# Substitutions in a minibinder against a halobacterial PadR-like regulator

The target is a transcriptional regulator of the PadR-like family from Halobacteria.

Target sequence: MLPLALLYAHEEHQIDGRTRFQKLIFLMQMEGNLENLTPTDTYRFEPYDYGPFSSRLYDDLDAHIERGLIDDSKEKLDEEDDIVKYKYQLKPEGRDFVGEKISDGDIERIVQEAERIVREYGDIRLPDLIDIVYSKYPDYAENSVLR

Starting binder sequence: MTLKERVVETMREDGWDELPLPEEIEFRRIRSDIALLYAKGNFFGVLIVDGDVIYVIPAEEKQ

Folding the sequences together gives this model.
């Protein structure tokens, strides 16, 4: 639910970039009041070479794409090394799915926390967002290539 | 415009002291949207792709 709620909370229901998506979900879990969620609603972040990272987030995004809730746009920027631009958009079916779940008290709270995270961090340039994460949660910087 | 050309243009806009030729740049991919940047075998920075925008982050020891 977290990726769907985060997309829903964005003004155009879109998030540009996979690394941005990772950092916003991480911040939502660290700073959102989501204590009553089940373990299946949260991600285990590890201190990877670019800060906190969860591979399961990408697996969940792929599952939502397969279900027709999220649309992704992929553009290969470098053929030789497979460097790819990603954009994620909540489709009308995904917006309807989240809207139907909002009457559930737990999902409404999740969306409210996502909206707060988007207001606080959503317009920050990605390098600055990463610096904020490292400053607030330095244990996640231990394997960074950016130090 | 190739991605290597975009990297050099981004470096120019950001005011880097020295600019490599695009053909001198080599990527070492970490993830689909993150790569280490080398010029003539020397690590000089990190490429980050954020949707339509790219960032080139200098290596601390380079500057």
């Amino acid at each position: 639910m977290l990726p769907l709620a985060l997309l829903y909370a964005h003004e155009e229901h879109q998030i540009d970039g996979r690394t941005r998506f990772q950092k916003l979900i991480f911040l939502m879990q660290m700073e959102g009041n989501l204590e009553n969620l089940t373990p299946t609603d949260t991600y285990r972040f590890e201190p990877y070479d670019y800060g906190p990272f969860s591979s399961r987030l990408y697996d969940d995004l792929d599952a939502h794409i397969e279900r027709g809730l999220i649309d992704d746009s992929k553009e290969k920027l470098d053929e030789e090394d497979d460097i790819v631009k990603y954009k994620y958009q909540l489709k009308p079916e995904g917006r309807d799915f989240v809207g139907e779940k909002i009457s559930d008290g737990d999902i409404e709270r999740i969306v409210q926390e996502a909206e707060r995270i988007v207001r606080e961090y959503g317009d920050i340039r990605l390098p600055d967002l990463i610096d904020i994460v490292y400053s607030k949660y330095p244990d996640y910087a231990e394997n960074s290539v950016l130090r | 415009m190739t991605l290597k050309e975009r990297v050099v243009e981004t470096m120019r806009e950001d005011g880097w002291d020295e600019l490599p030729l695009p053909e001198e740049i080599e990527f070492r991919r970490i993830r689909s949207d993150i790569a280490l940047l080398y010029a003539k075998g020397n690590f000089f920075g990190v490429l980050i792709v954020d949707g339509d925008v790219i960032y080139v982050i200098p290596a601390e020891e380079k500057q």

All structures and binding effects here are computed predictions that would need testing at the bench.

## 1. D52Q

With D52Q, predicted binding is far weaker than for the parent, the best design so far, which here is the starting sequence. Binder D52 sits in a loop and forms salt bridges with target K85 and K87. Glutamine removes the charge, and the candidate cannot be placed reliably on the target, leaving the structural cause uncertain. The parent stays.

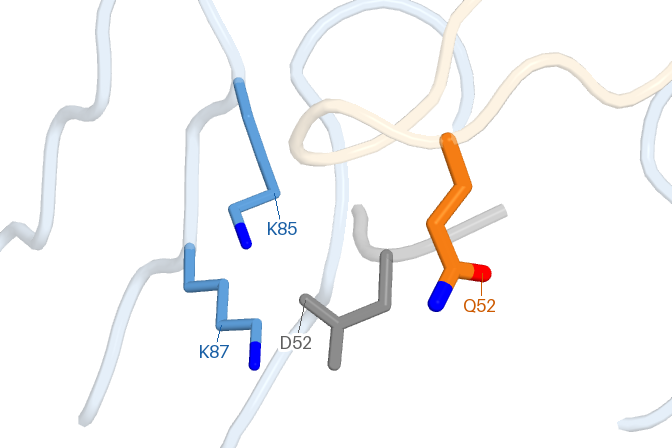
D52Q near target K85 and K87, with the candidate laid onto the parent's pose, the old side chain gray, the new one orange and target residues blue. Dashes in these pictures mark polar contacts in a single prediction; a bond that most other predictions lack is treated as absent in the text.

## 2. I48W

I48W ranks lower and is dropped. In the binder's third strand, isoleucine rests against target Y50, whereas tryptophan reaches target L126, I130 and L146 instead. Binder I30 and L36 also lose target V145, and binder I57 loses target L146. The double ring may be too bulky to fit without displacing its neighbours.

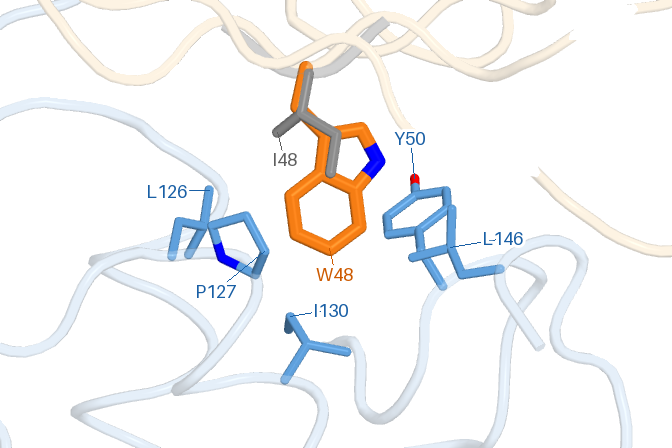
I48W among target Y50, L126, P127, I130 and L146.

## 3. D33N

D33N reduces predicted binding. The parent's loop aspartate hydrogen-bonds to both the backbone and side chain of target T19, while asparagine yields no dependable model of the complex. The two residues are nearly the same size, which suggests that the carboxylate matters, with both oxygens able to accept hydrogen bonds. D33 is retained.

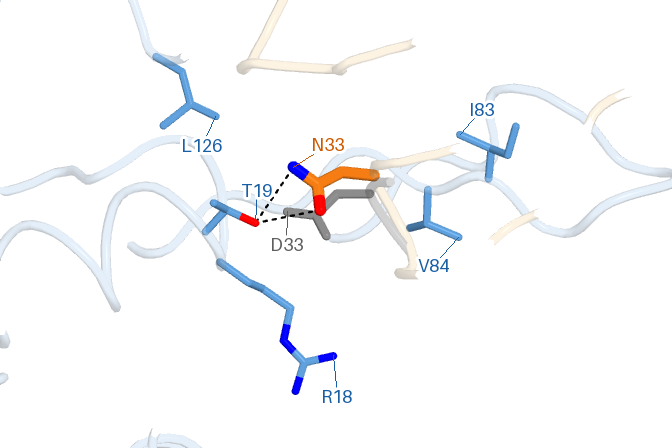
D33N with target R18, T19, I83, V84 and L126.

## 4. I48L and Y55D

Together, I48L and Y55D leave predicted binding essentially unchanged. Leucine keeps target Y50 and adds target L126 and P127. In the binder's fourth strand, aspartate replaces tyrosine's packing against target R125 with a salt bridge and still touches P127. The substitutions could each be neutral or could offset one another, and neither is carried forward.

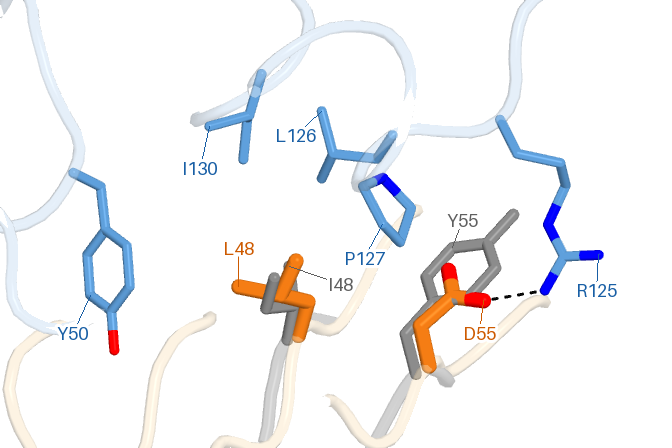
I48L and Y55D beside target Y50, R125, L126, P127 and I130.

## 5. R6L

The R6L candidate ranks about level with the parent and is set aside. This arginine in the binder's first helix only grazes target L77, and leucine finds no lasting partner. Binder L47 picks up target I83, but position 6 itself seems too peripheral to matter much.

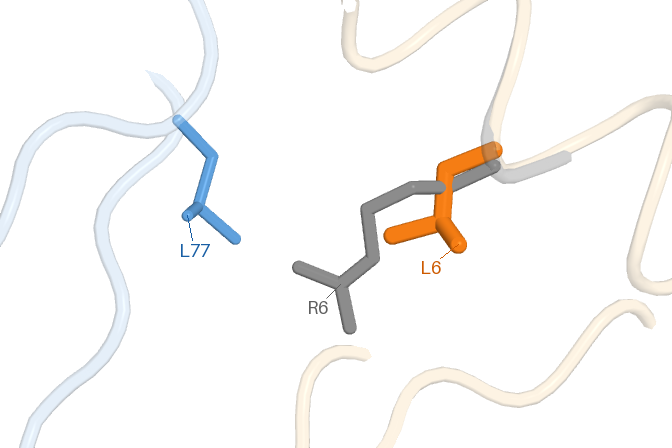
R6L near target L77.

## 6. K62L

K62L improves predicted binding and becomes the parent. The lysine, in a loop near the binder's C terminus, has no persistent target contact, while leucine settles against target L146. Covering that hydrophobic side chain plausibly supplies the gain. Elsewhere, binder S32, I34 and I48 gain target Y86, T19 and P127 respectively, while binder V49 loses target K85 and binder I57 loses target L146.

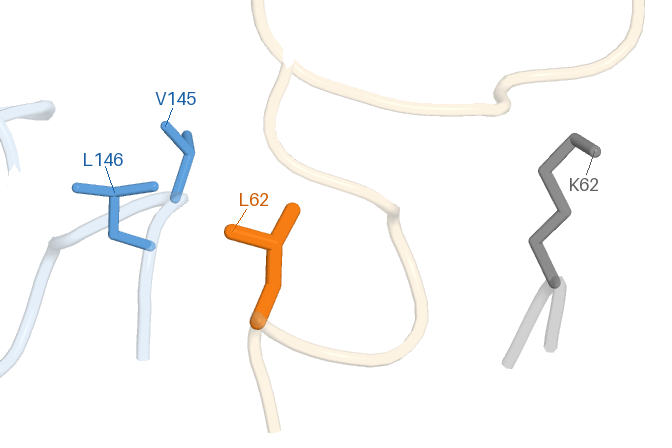
K62L beside target V145 and L146, with the earlier binder laid onto the new pose.

## 7. S32G and L36D

Combining S32G with L36D gives a predicted loss, so the parent stands. Glycine preserves the binder loop's backbone hydrogen bond to target V84 but gives up serine's contact with target Y86. In the second strand, aspartate trades a marginal contact with target V145 for a hydrogen bond to target Y50. Binder R29 also lets go of target D82. A looser loop or the cost of partly burying a charge could be responsible.

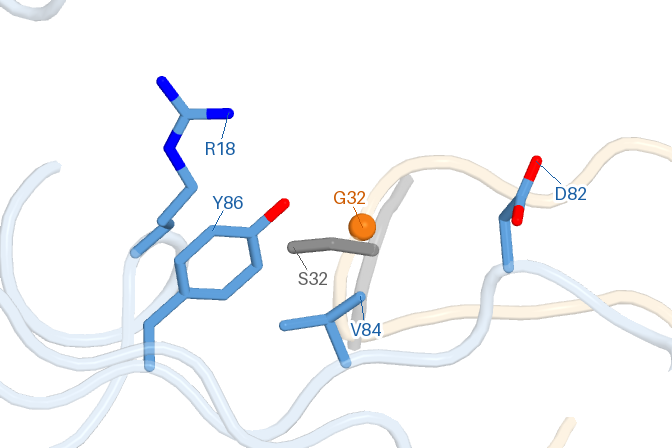
S32G with target R18, D82, V84 and Y86.

## 8. L3R and L62Y

L3R with L62Y comes out far behind in the prediction. In the parent, helix residue L3 lies against target L77 and I83, and binder L62 against target L146. The candidate has no trustworthy bound arrangement. Arginine may suit the first hydrophobic patch poorly, or tyrosine may crowd the second, but the pair does not separate these possibilities. Both leucines stay.

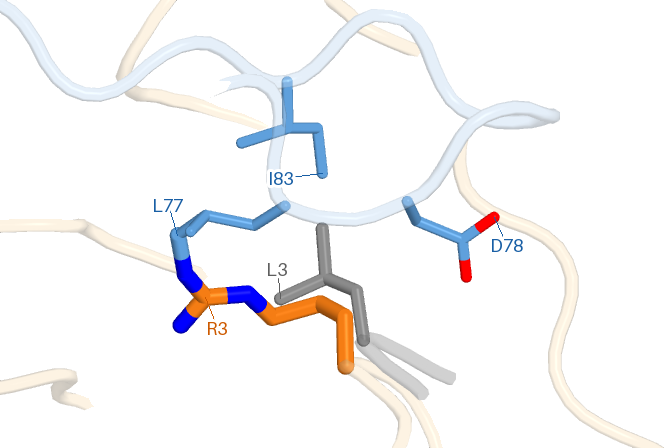
L3R near target L77, D78 and I83.

## 9. D52Y

With D52Y, predicted binding is about the same, and the parent is kept. The binder loop exchanges its salt bridge to target K85 for glancing contacts with target K85 and K87. The charge is therefore dispensable in this parent, so charge loss alone is a poor explanation for D52Q. The contacts do not reveal why the two replacements, made in different parents, fare so differently.

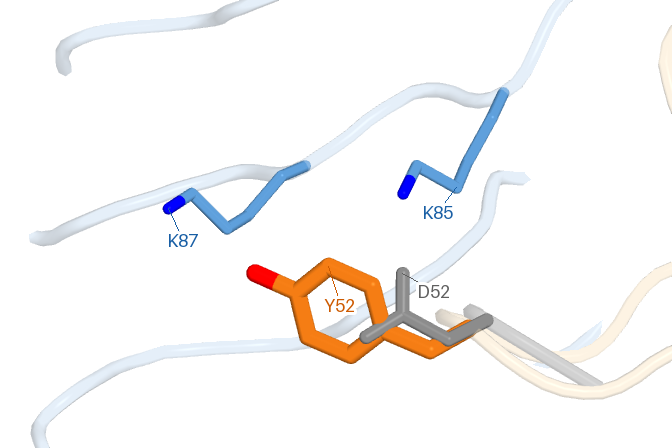
D52Y beside target K85 and K87.

## 10. V49F

V49F ranks far lower and is discarded. Valine in the binder's third strand touches target L77, and phenylalanine touches both L77 and target I83. The ring may strain a space better suited to a small branched residue, although the contacts themselves do not account for so large a loss.

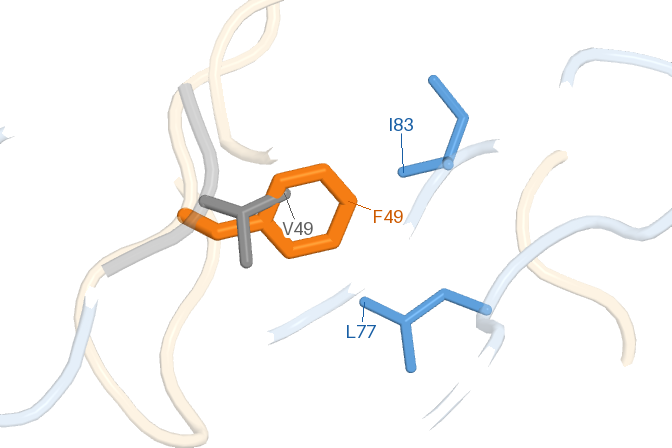
V49F against target L77 and I83.

## 11. D33S and G51I

Predicted binding is weaker when D33S accompanies G51I, and neither is kept. Serine loses the hydrogen bonds to target T19 and only brushes target I83 and V84. In another binder loop, I51 makes a backbone hydrogen bond to target K85, which glycine scarcely reaches. The result agrees with D33N in suggesting a need for aspartate, though replacing a flexible glycine may carry its own cost.

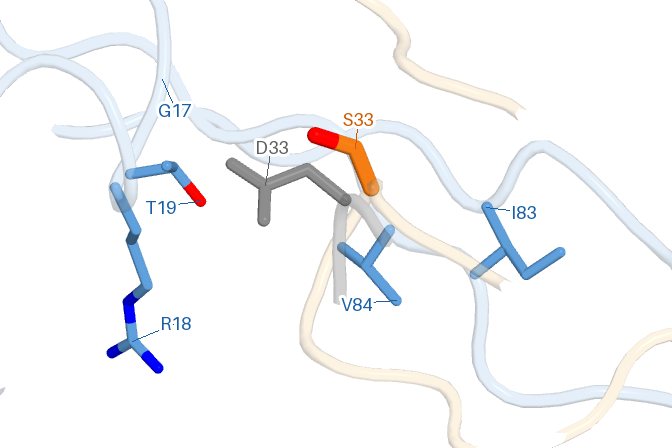
D33S with target G17, R18, T19, I83 and V84.

## 12. I48Y

I48Y comes out ahead in the prediction and joins K62L in the parent. Isoleucine at this stage contacts target L126 and P127. Tyrosine keeps both, extends to target I130 and Y50, and hydrogen-bonds to Y50, which binder I30 now touches too. A single ring apparently spans this largely hydrophobic site in a way that the bulkier tryptophan does not.

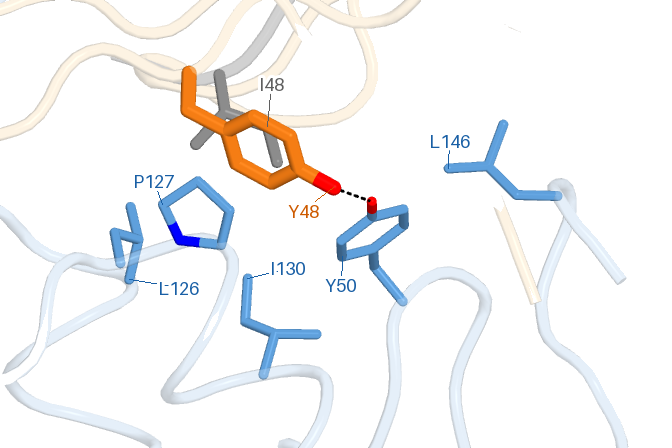
I48Y among target Y50, L126, P127, I130 and L146.

## 13. L3I and D50H

Pairing L3I with D50H produces a large predicted loss. Binder L3 contacts target L77 and I83, while D50, in the third strand, forms a salt bridge with target R20 and a hydrogen bond to the backbone of target L126. The candidate's placement is unresolved. Histidine would probably forfeit the salt bridge, but a β-branched isoleucine could also disturb the helix. The parent stays.

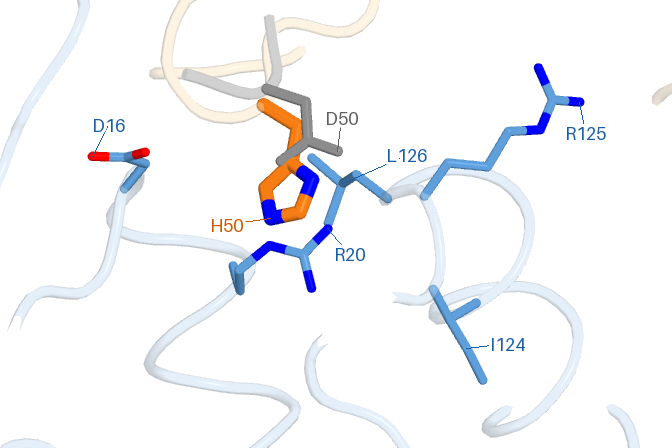
D50H near target D16, R20, I124, R125 and L126, with the candidate laid onto the parent's pose.

## 14. I34E and Q63D

The candidate carrying I34E and Q63D ranks lower and is dropped. Glutamate in the second strand keeps isoleucine's contacts with target T19 and Y50 and adds a hydrogen bond to T19. The binder's last residue stays at the fringe, near target R147 and now L146. Desolvating the glutamate may cost more than its new bond returns, though Q63D could contribute.

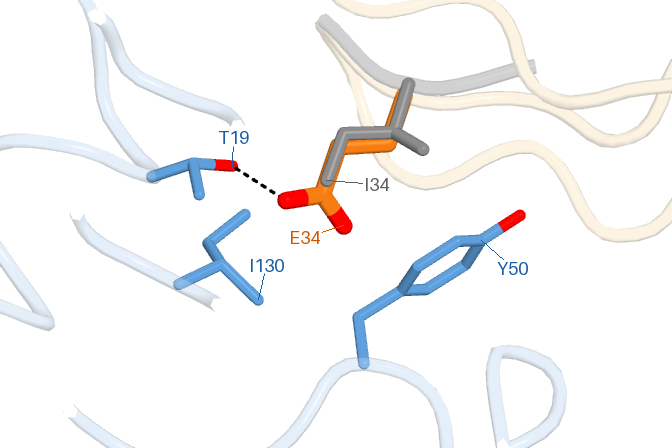
I34E beside target T19, Y50 and I130.

## 15. F27M

F27M makes no appreciable difference to predicted binding. Phenylalanine in the binder's first strand lies across target D78, D81 and I83. Methionine holds only D81, but binder R29 takes up contact with I83, perhaps compensating. The ring seems optional, though the parent retains it.

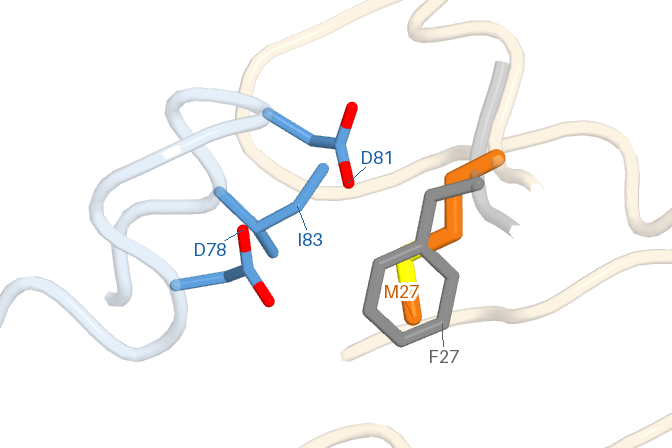
F27M with target D78, D81 and I83.

## 16. L21E

After L21E, predicted binding is effectively unchanged, and the parent stands. Neither leucine nor glutamate at this binder loop position engages the target consistently, which probably explains why such a different side chain is tolerated.

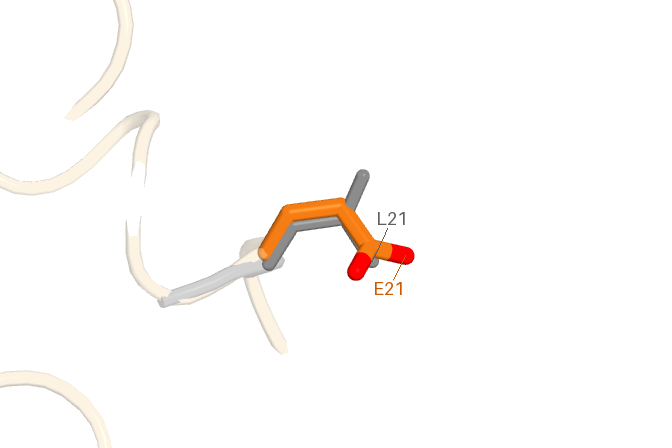
L21E, with no target residue close enough to be drawn.

## 17. S32M and Y48T

S32M and Y48T together reduce predicted binding, and both are left behind. Methionine preserves the loop's backbone bond to target V84 and its contact with target Y86. Threonine at binder position 48 keeps only target L126, giving up Y50, P127 and I130. That lost coverage is a plausible cause, but binder R29 also leaves target D82, and an effect of methionine cannot be excluded.

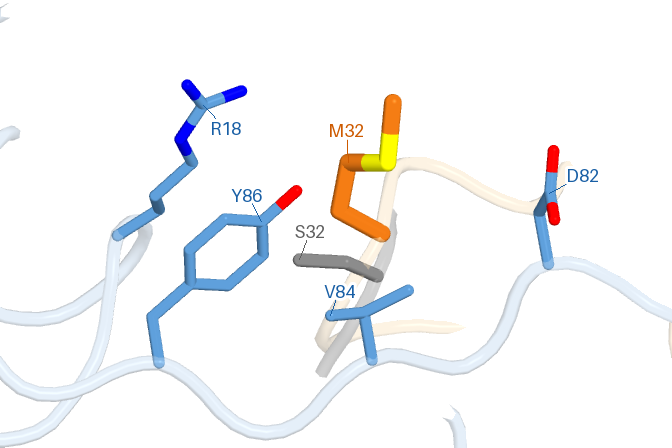
S32M near target R18, D82, V84 and Y86.

## 18. L21E and R31A

L21E with R31A gives a predicted gain, and both are carried forward. Binder E21 still has no regular target partner and is neutral alone in the same parent, which points to R31A. In the first strand, arginine lies against target Y48 and forms a salt bridge with target D49, whereas alanine touches target Y50.

Binder I34 gains target L146 and binder L36 gains target V145, so removing the long side chain may let the hydrophobic face seat better. Binder Y48 loses its packing and hydrogen bond with target Y50, suggesting that neither is essential.

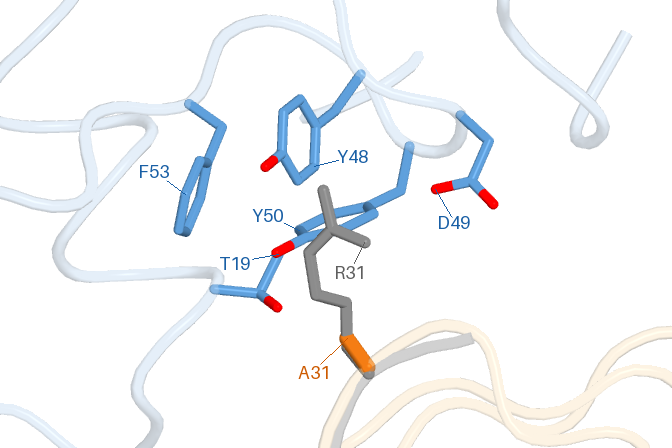
R31A with target T19, Y48, D49, Y50 and F53.

## The final design and what the target favors

The best design overall carries L21E, R31A, I48Y and K62L. It ranks far higher than the start, and its interface is predicted with confidence.

Final binder sequence: MTLKERVVETMREDGWDELPEPEEIEFRRIASDIALLYAKGNFFGVLYVDGDVIYVIPAEELQ

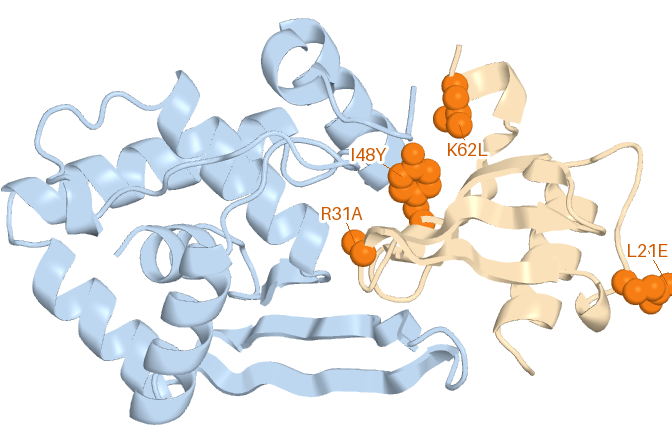
The whole final complex, with the target pale blue, the binder pale orange and the side chains that differ from the start as orange spheres.

The predictions favor well-sized hydrophobic side chains over the target surface formed by Y50, L126, P127, I130, V145 and L146. On the binder, that means tyrosine at 48, leucine at 62 and a small alanine at 31, supported by I30, I34, L36, V46, Y55 and I57. At the patch around target L77 and I83, they favor keeping binder L3 and the compact V49.

The preferred polar anchors are binder D33 against target T19, binder D50 against target R20, and the backbone bond from binder S32 to target V84. The evidence for binder positions 3, 32, 34, 36 and 50 comes only from paired substitutions and is less certain. Positions 6, 21 and 27 tolerate the replacements tried, while 52 accepts tyrosine in one parent and fares very poorly with glutamine in another.

The modelled results argue against oversized rings, namely tryptophan at 48 and phenylalanine at 49, against replacing the anchoring aspartates, and more tentatively against putting charges on the binder's hydrophobic face. An extra hydrogen bond or salt bridge does not by itself ensure stronger predicted binding, and fit against the target's hydrophobic patches appears to be the better guide.